# Nanobody design against a bacterial MerR family transcriptional regulator

Target sequence: MAVIRKKLFYKIGDVCKLCSIQPHVLRYWETEFTLLSPAKNRAGQRIYREKDLQLVQAIKQLLYQEGYTISGANKKLLDDGKSDLPLFKQSFKADQGPALSEIQKELEEILKILD

Starting nanobody, numbered sequentially like the target: QVQLVESGGGLVQAGGSLRLSCAVSGRTYSVYLVGWFRQAPGKEREFVAGIFWVSRSTYVADSAKGRFTISRDNAKNSVYLQMDSLKPEDTALYYCAAQSIFNTDDSLSESAFAYWGQGTQVTVSS

Predicted starting complex, target first:
Amino acid sequence: MAVIRKKLFYKIGDVCKLCSIQPHVLRYWETEFTLLSPAKNRAGQRIYREKDLQLVQAIKQLLYQEGYTISGANKKLLDDGKSDLPLFKQSFKADQGPALSEIQKELEEILKILD
Amino acid sequence: QVQLVESGGGLVQAGGSLRLSCAVSGRTYSVYLVGWFRQAPGKEREFVAGIFWVSRSTYVADSAKGRFTISRDNAKNSVYLQMDSLKPEDTALYYCAAQSIFNTDDSLSESAFAYWGQGTQVTVSS
Repeated sequence: MAVIRKKLFYKIGDVCKLCSIQPHVLRYWETEFTLLSPAKNRAGQRIYREKDLQLVQAIKQLLYQEGYTISGANKKLLDDGKSDLPLFKQSFKADQGPALSEIQKELEEILKILD
Repeated sequence: QVQLVESGGGLVQAGGSLRLSCAVSGRTYSVYLVGWFRQAPGKEREFVAGIFWVSRSTYVADSAKGRFTISRDNAKNSVYLQMDSLKPEDTALYYCAAQSIFNTDDSLSESAFAYWGQGTQVTVSS
């Protein structure tokens, strides 16, 4: 499997243009949203990744379209991240019917029976 | 909670063209990268092309470069794979897949994609 060589990095102006957000709002969101934590280069300038662009759009949707408060939106994003983890999905799907045997007995302690 | 539904597959003669569509629905704010994979009989599933949801930067595998183009419609939650100059070797089951913004694996391997469609068959006759 290959990692795509073209990893794009964005400066704050690029993010603001692509995501239609004012720089001061984006900087404020960085202090309030746990997952929005861009790196800084040697000159102290913020460097954003593709993921950060998508996080900004997710925040816009939660705040402006779905009516979350800032603290509620932060919690929502953190909760969504947990539900997407493979282990969480397995435990949440408890049952797939019968116990999947102790299944996982094999490493199973992690997988309690399902069912 | 992201759903992906492919359409547009079918039978086409070598040298022909086909356009696949992937409709994305559900929690779309969590969609980070949408890609197409394909699996030919007897082979492993392989990455074909991908597009970042926001920036729309694209990647195309070497086997498809110059022949396939991936795009996204701004007004719709759909991703398209335009396939031109089709060869019998392009015959495969084509899957739409998406990476979540919560994904920590930046690769284009199958394991980096959290959501998968059911697949649409493309058959290229000689």

All structures, gains, losses and ties described here were computed rather than measured.

## Round 1: F52I and F102H

Against the starting design, F52I with F102H was predicted to be about equivalent, and was not kept. In CDR2, Ile52 packed against the target's Glu50 as phenylalanine had. In CDR3, His102 lost the target's Leu35 but stayed against Leu77, Asp80, Gly81 and Asp84, adding a possibly compensating hydrogen bond to the Leu77 backbone.

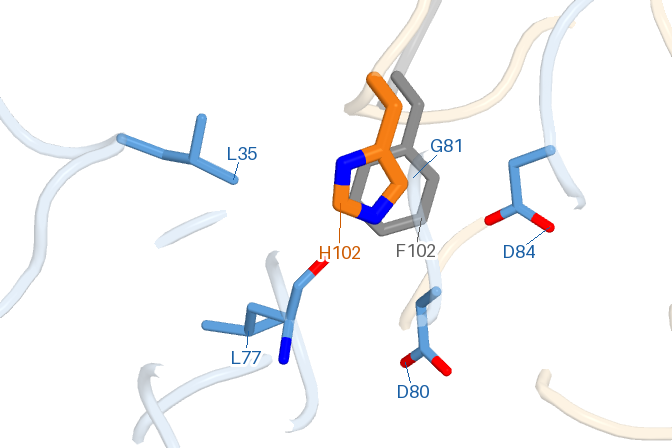
F102H, with the old side chain gray, the new one orange, and target Leu35, Leu77, Asp80, Gly81 and Asp84 blue. The close-ups each come from a single predicted structure, whose polar contacts are dashed; some don't hold up in repeat predictions, and the text doesn't count them.

## Round 2: Y59F and F102L

Of the starting design and the Y59F/F102L variant, the better predicted binder was the starting design. Without its hydroxyl, CDR2 residue 59 lost its hydrogen bond to the target's Lys6 backbone, along with its packing on Ile4. Leu102 reached only the target's Leu35 and Gly81. Either loss could have been responsible.

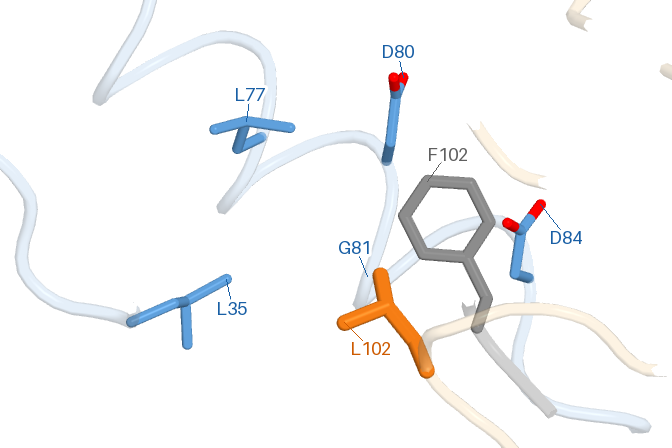
F102L beside target Leu35, Leu77, Asp80, Gly81 and Asp84.

## Round 3: F52Y and L108F

With F52Y and L108F, the nanobody was expected to bind much as before, so neither was retained. Tyr52 still lay against the target's Glu50, while CDR3 residue 108 traded the target's Ile4 for Val3 and Arg5. Contacts elsewhere were reshuffled without net benefit.

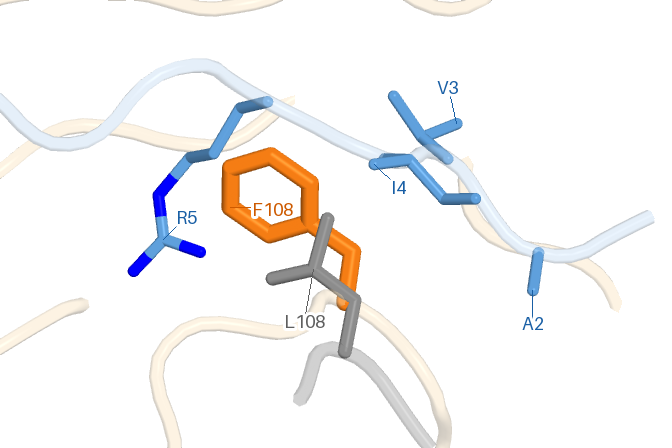
L108F near target Val3, Ile4 and Arg5.

## Round 4: R27K and Y115F

The R27K/Y115F variant was about as good a predicted binder as the starting design, which stayed in place. In CDR1, lysine preserved arginine's positive charge and its salt bridges to the target's Asp80 and Asp84. In CDR3, Phe115 gave up a hydrogen bond to Asp84, apparently at little cost.

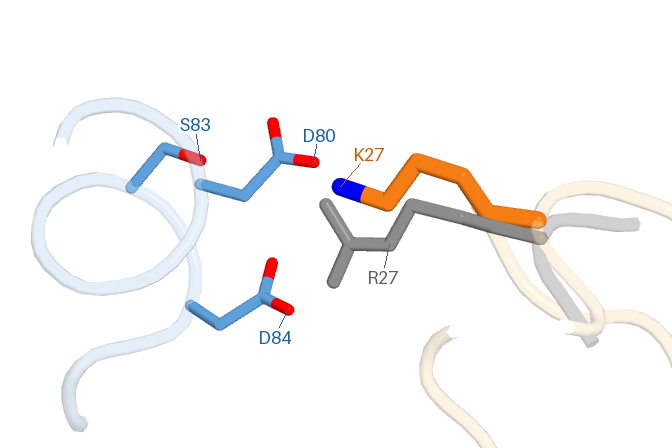
R27K with target Asp80, Ser83 and Asp84.

## Round 5: S57T and D105N

S57T with D105N was predicted to improve binding, and became the best design so far. The contacts did not explain why. CDR2 residue 57 only grazed the target, near Tyr10 and Glu50, and CDR3 residue 105 made no lasting contact before or after.

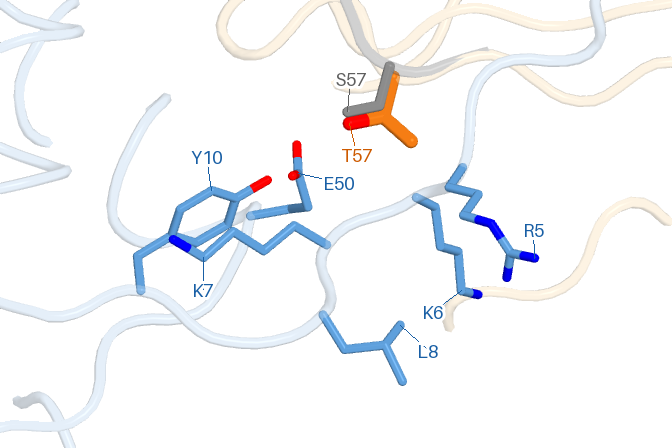
S57T near target Lys6, Leu8, Tyr10 and Glu50.

## Round 6: Y29F and S55I

Between the Y29F/S55I variant and the best design so far, the prediction favored the latter by a wide margin. The variant could not be placed reliably on the target. Tyr29 in CDR1 had packed against the target's Ala58, Gln61, Leu62 and Leu77 and hydrogen-bonded to Asp80, while Ser55 in CDR2 had hydrogen-bonded to Glu50. Both mutations removed a hydroxyl that served an acidic partner, a plausible cause.

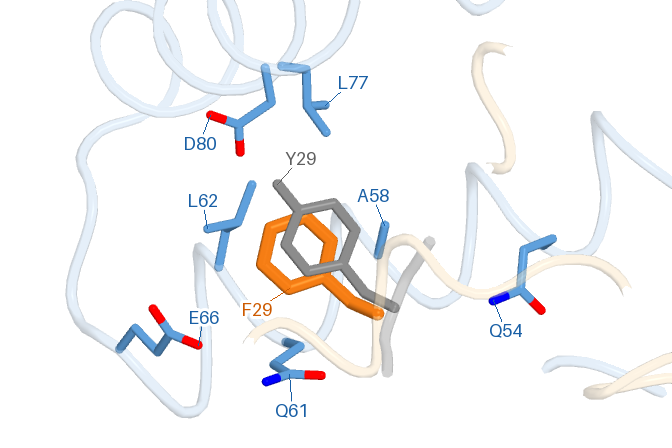
Y29F with target Ala58, Gln61, Leu62, Leu77 and Asp80.

## Round 7: V31I and Y115I

With V31I and Y115I, modelled binding stayed about the same, and neither was adopted. CDR1 residue 31 bonded to the target's Gln54 through its backbone, which isoleucine preserved. Residue 115 again lost its hydrogen bond to the target's Asp84, reinforcing the impression that this bond was dispensable.

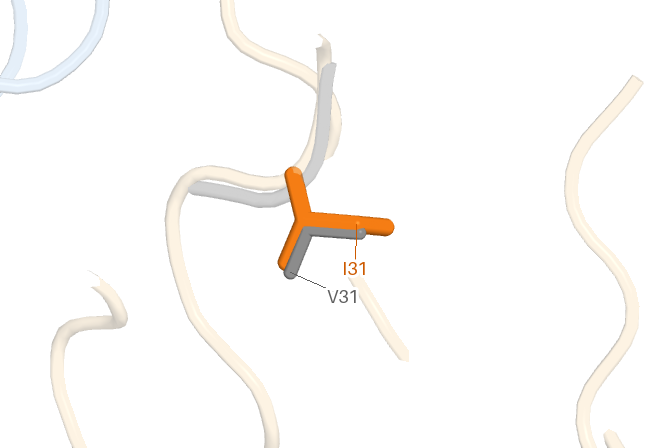
V31I, with no target residue close enough to be drawn.

## Round 8: V31F and F102V

The V31F/F102V variant was a far worse predicted binder than the best design so far. Phe31 kept the backbone bond to the target's Gln54, but Val102 touched only Gly81, leaving Leu35, Leu77, Asp80 and Asp84. That lost packing was the likelier cause, although the bulkier residue 31 may have contributed.

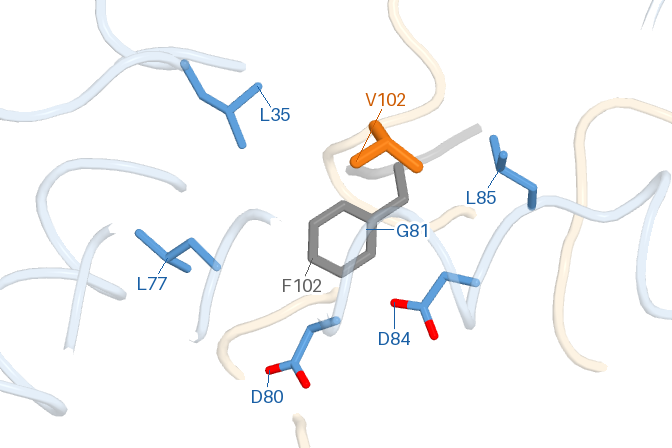
F102V with target Leu35, Leu77, Asp80, Gly81 and Asp84.

## Round 9: F52Y and I101L

F52Y with I101L came out ahead in the prediction, and both were carried forward. Tyr52 kept its packing on the target's Glu50 and added packing and a hydrogen bond to Arg5. In CDR3, Leu101 contacted the target's Gln54 and Leu55 just as isoleucine had. The Arg5 contacts may have helped, but F52Y had brought neither those contacts nor a gain in round 3, so the credit remained shared.

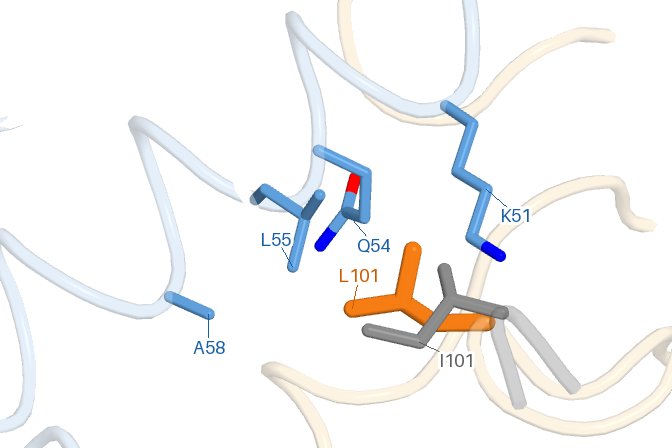
I101L beside target Lys51, Gln54, Leu55 and Ala58.

## Round 10: V31L and Y32W

Of the V31L/Y32W variant and the best design so far, the variant was the weaker predicted binder. Leu31 retained the backbone bond to the target's Gln54. Its CDR1 neighbor Trp32 kept the target's Glu50 and Lys51 and added Gln54. The contacts did not account for the decline, though the large indole may have fitted poorly.

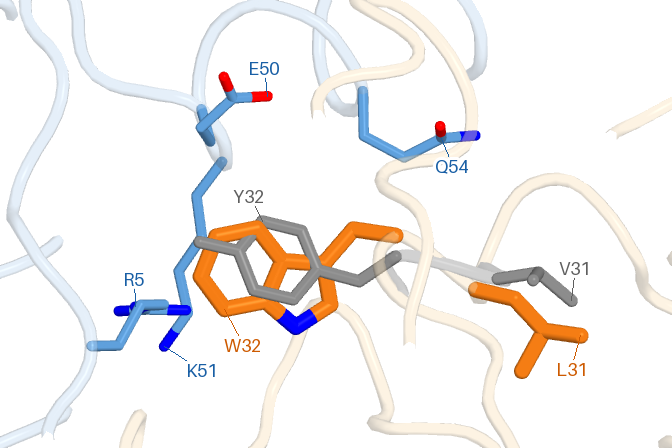
Y32W and V31L near target Arg5, Glu50, Lys51 and Gln54.

## Round 11: F102Y and D106E

With F102Y and D106E, the nanobody was expected to bind less tightly. Tyr102 kept all of phenylalanine's partners. In CDR3, Glu106 preserved the salt bridge to the target's Arg5 and added a backbone hydrogen bond to it. The binder's Tyr29 lost its packing on the target's Leu77, perhaps disturbed by the added hydroxyl, but the cause was unclear.

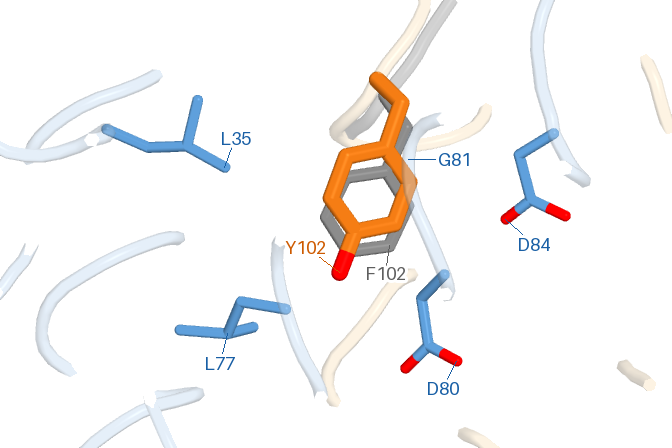
F102Y with target Leu35, Leu77, Asp80, Gly81 and Asp84.

## Round 12: V54P and N105D

The V54P/N105D variant was a poorer predicted binder than the best design so far, despite new polar contacts elsewhere. In CDR2, Val54 had packed on the target's Leu53, Gln54 and Gln57, and proline exchanged Gln57 for Glu50. Residue 105 still made no stable contact. Either proline's backbone constraint or the restored negative charge might have mattered.

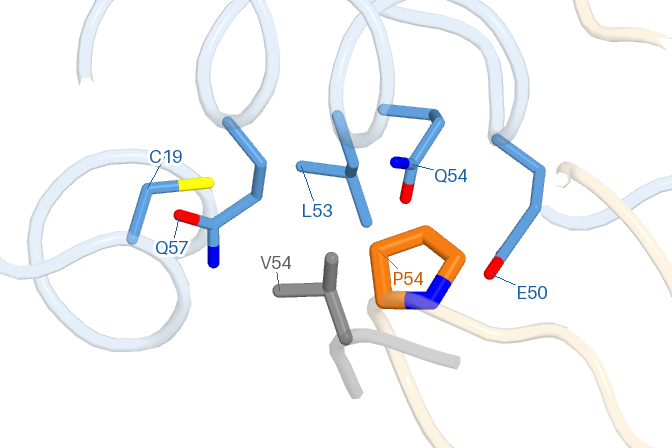
V54P beside target Glu50, Leu53, Gln54 and Gln57.

## Round 13: Y29R and F102V

Y29R with F102V was predicted to be far worse than the best design so far. Arg29 formed salt bridges with the target's Glu66 and Asp80, but lost packing on Gln61 and Leu77 and sat near the like-charged Lys76. Val102 again reached only the target's Gly81. The new charge pairs evidently could not make up for replacing both aromatic rings.

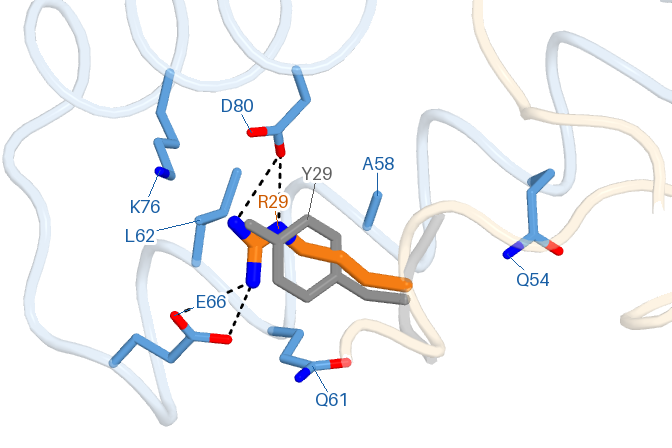
Y29R, with the old binder laid onto the new pose, near target Gln61, Leu62, Glu66, Lys76 and Asp80.

## Round 14: S30E and V54L

Between the S30E/V54L variant and the best design so far, the prediction favored the latter. Leu54 kept valine's partners, but in CDR1 the previously uninvolved residue 30 now put a negative charge near the target's Asp84. The pose shifted, and the binder lost Arg27's salt bridge to Asp84 and Tyr29's backbone bond to Gln54. Charge repulsion was a plausible trigger.

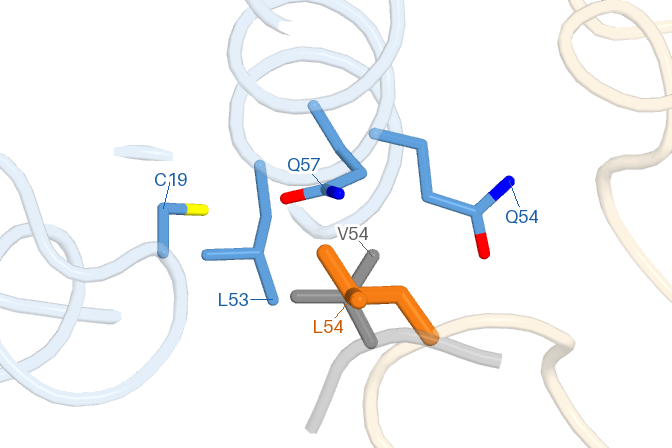
V54L with target Cys19, Leu53, Gln54 and Gln57.

## Round 15: Y32L and L33F

With Y32L and L33F, the nanobody was expected to bind more tightly, and this became the best design so far. Leu32 maintained the packing on the target's Glu50 and Lys51. Phe33 packed against the target's Arg5, which leucine had only brushed. The binder's Gln99 and Ser107 backbone gained hydrogen bonds to Arg5, and its Asp106 formed a salt bridge with Lys7. A firmer hold on the target's basic N-terminal loop probably contributed.

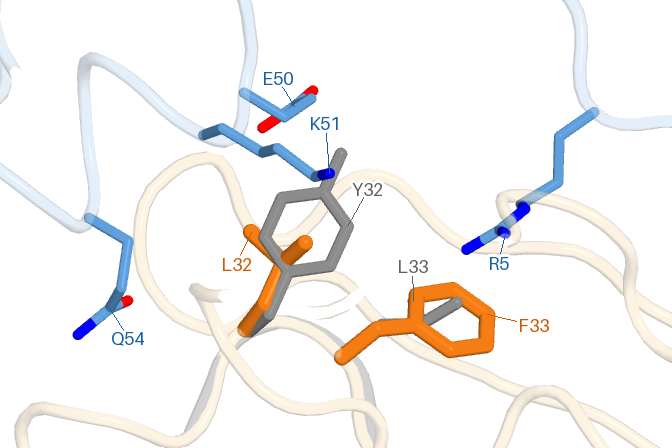
Y32L and L33F with target Arg5, Glu50, Lys51 and Gln54.

## Round 16: Y59R and F102S

The Y59R/F102S variant was a worse predicted binder than the best design so far. Arg59 lost tyrosine's packing on the target's Arg5 and its bond to the Lys6 backbone, possibly because a positive charge suited that basic loop poorly. Ser102 touched only the target's Gly81. The pose moved, and the binder's Phe33 and Tyr52 also lost interactions with Arg5.

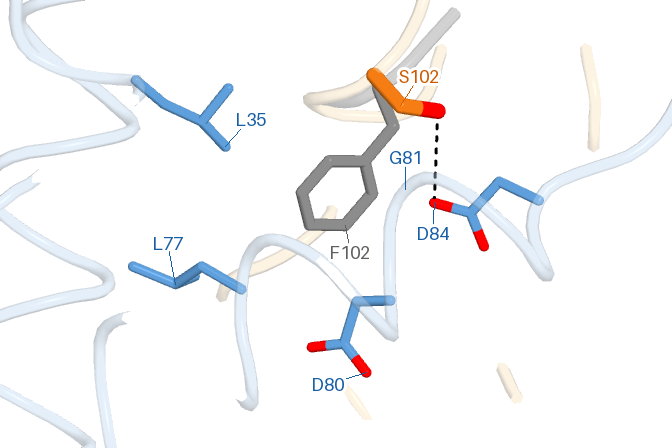
F102S with target Leu35, Leu77, Asp80, Gly81 and Asp84.

## Round 17: R27H and Q99G

R27H with Q99G was predicted to weaken binding sharply. Histidine, shorter and mostly neutral, lost the salt bridges to the target's Asp80 and Asp84, and CDR3 Gly99 lost the hydrogen bond to the target's Arg5. The binder shifted, and its Phe33 and Ser107 let go of Arg5 too. Since lysine had been tolerated at 27, positive charge there probably mattered, though Q99G may have shared the blame.

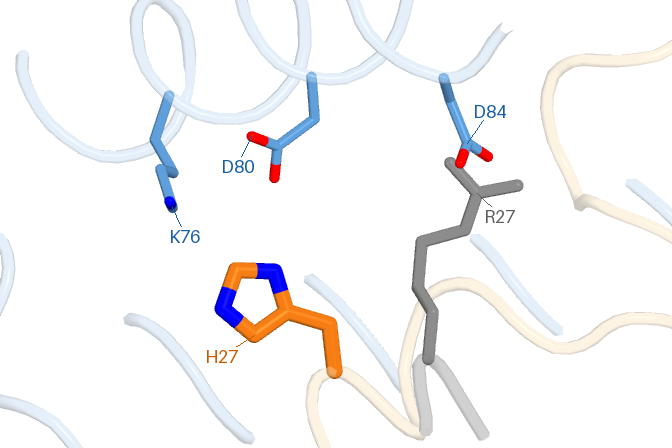
R27H near target Lys76, Asp80 and Asp84.

## Round 18: L32Y and L101I

Of the L32Y/L101I variant and the best design so far, the variant was the weaker predicted binder. Both mutations restored starting residues. Tyr32 kept the target's Glu50 and Lys51, while Ile101 lost the Lys51 packing that leucine had by then acquired. The binder's Asp106 also lost its bonds to the target's Arg5 and Lys7. At least one of the leucines therefore appeared useful.

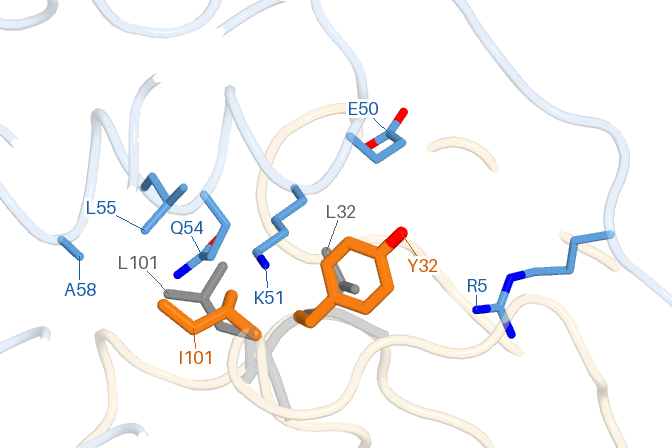
L101I and L32Y near target Glu50, Lys51, Gln54 and Leu55.

## The final design and what the predictions favor

The best design overall came from round 15 and carried Y32L, L33F, F52Y, S57T, I101L and D105N. It had a confidently modelled interface and was predicted to bind far better than the starting nanobody.

Final sequence: QVQLVESGGGLVQAGGSLRLSCAVSGRTYSVLFVGWFRQAPGKEREFVAGIYWVSRTTYVADSAKGRFTISRDNAKNSVYLQMDSLKPEDTALYYCAAQSLFNTNDSLSESAFAYWGQGTQVTVSS

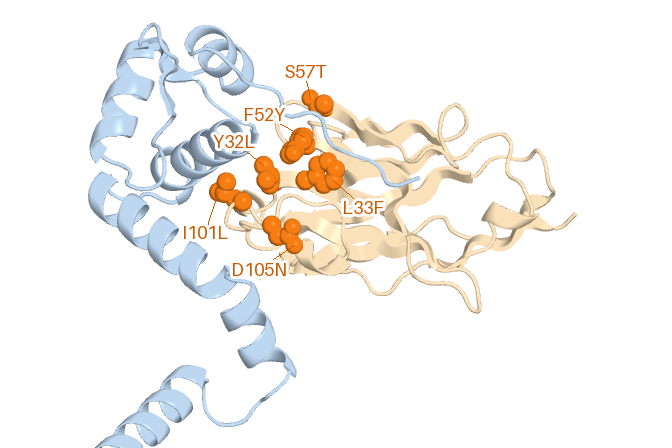
The final complex, with the target pale blue, the binder pale orange and side chains that differ from the start as orange spheres.

Because mutations came in pairs, individual preferences remain inferences. On the target's helices, the predictions favored binder Phe102 against Leu77, Asp80, Gly81 and Asp84, with histidine tolerated, and binder Tyr29 for both packing and a hydrogen bond to Asp80. Binder position 27 suited arginine or lysine opposite the target's aspartates. Around target Glu50 to Gln57, the favored binder residues were leucine at 32 and 101, valine at 54 and a hydrogen-bonding serine at 55.

Along the target's N-terminal loop, the predictions favored binder Phe33, Tyr52 and Tyr59 against Arg5, hydrogen bonds from Gln99 and Tyr59, and acidic Asp106 opposite Lys7. Binder Thr57 and Asn105 helped for unexplained reasons, while Tyr115 appeared replaceable. The predictions argued against non-aromatic residues or tyrosine at binder position 102, replacing Tyr29 or Tyr59, removing the charge at 27, and placing an acid near the target's Asp84.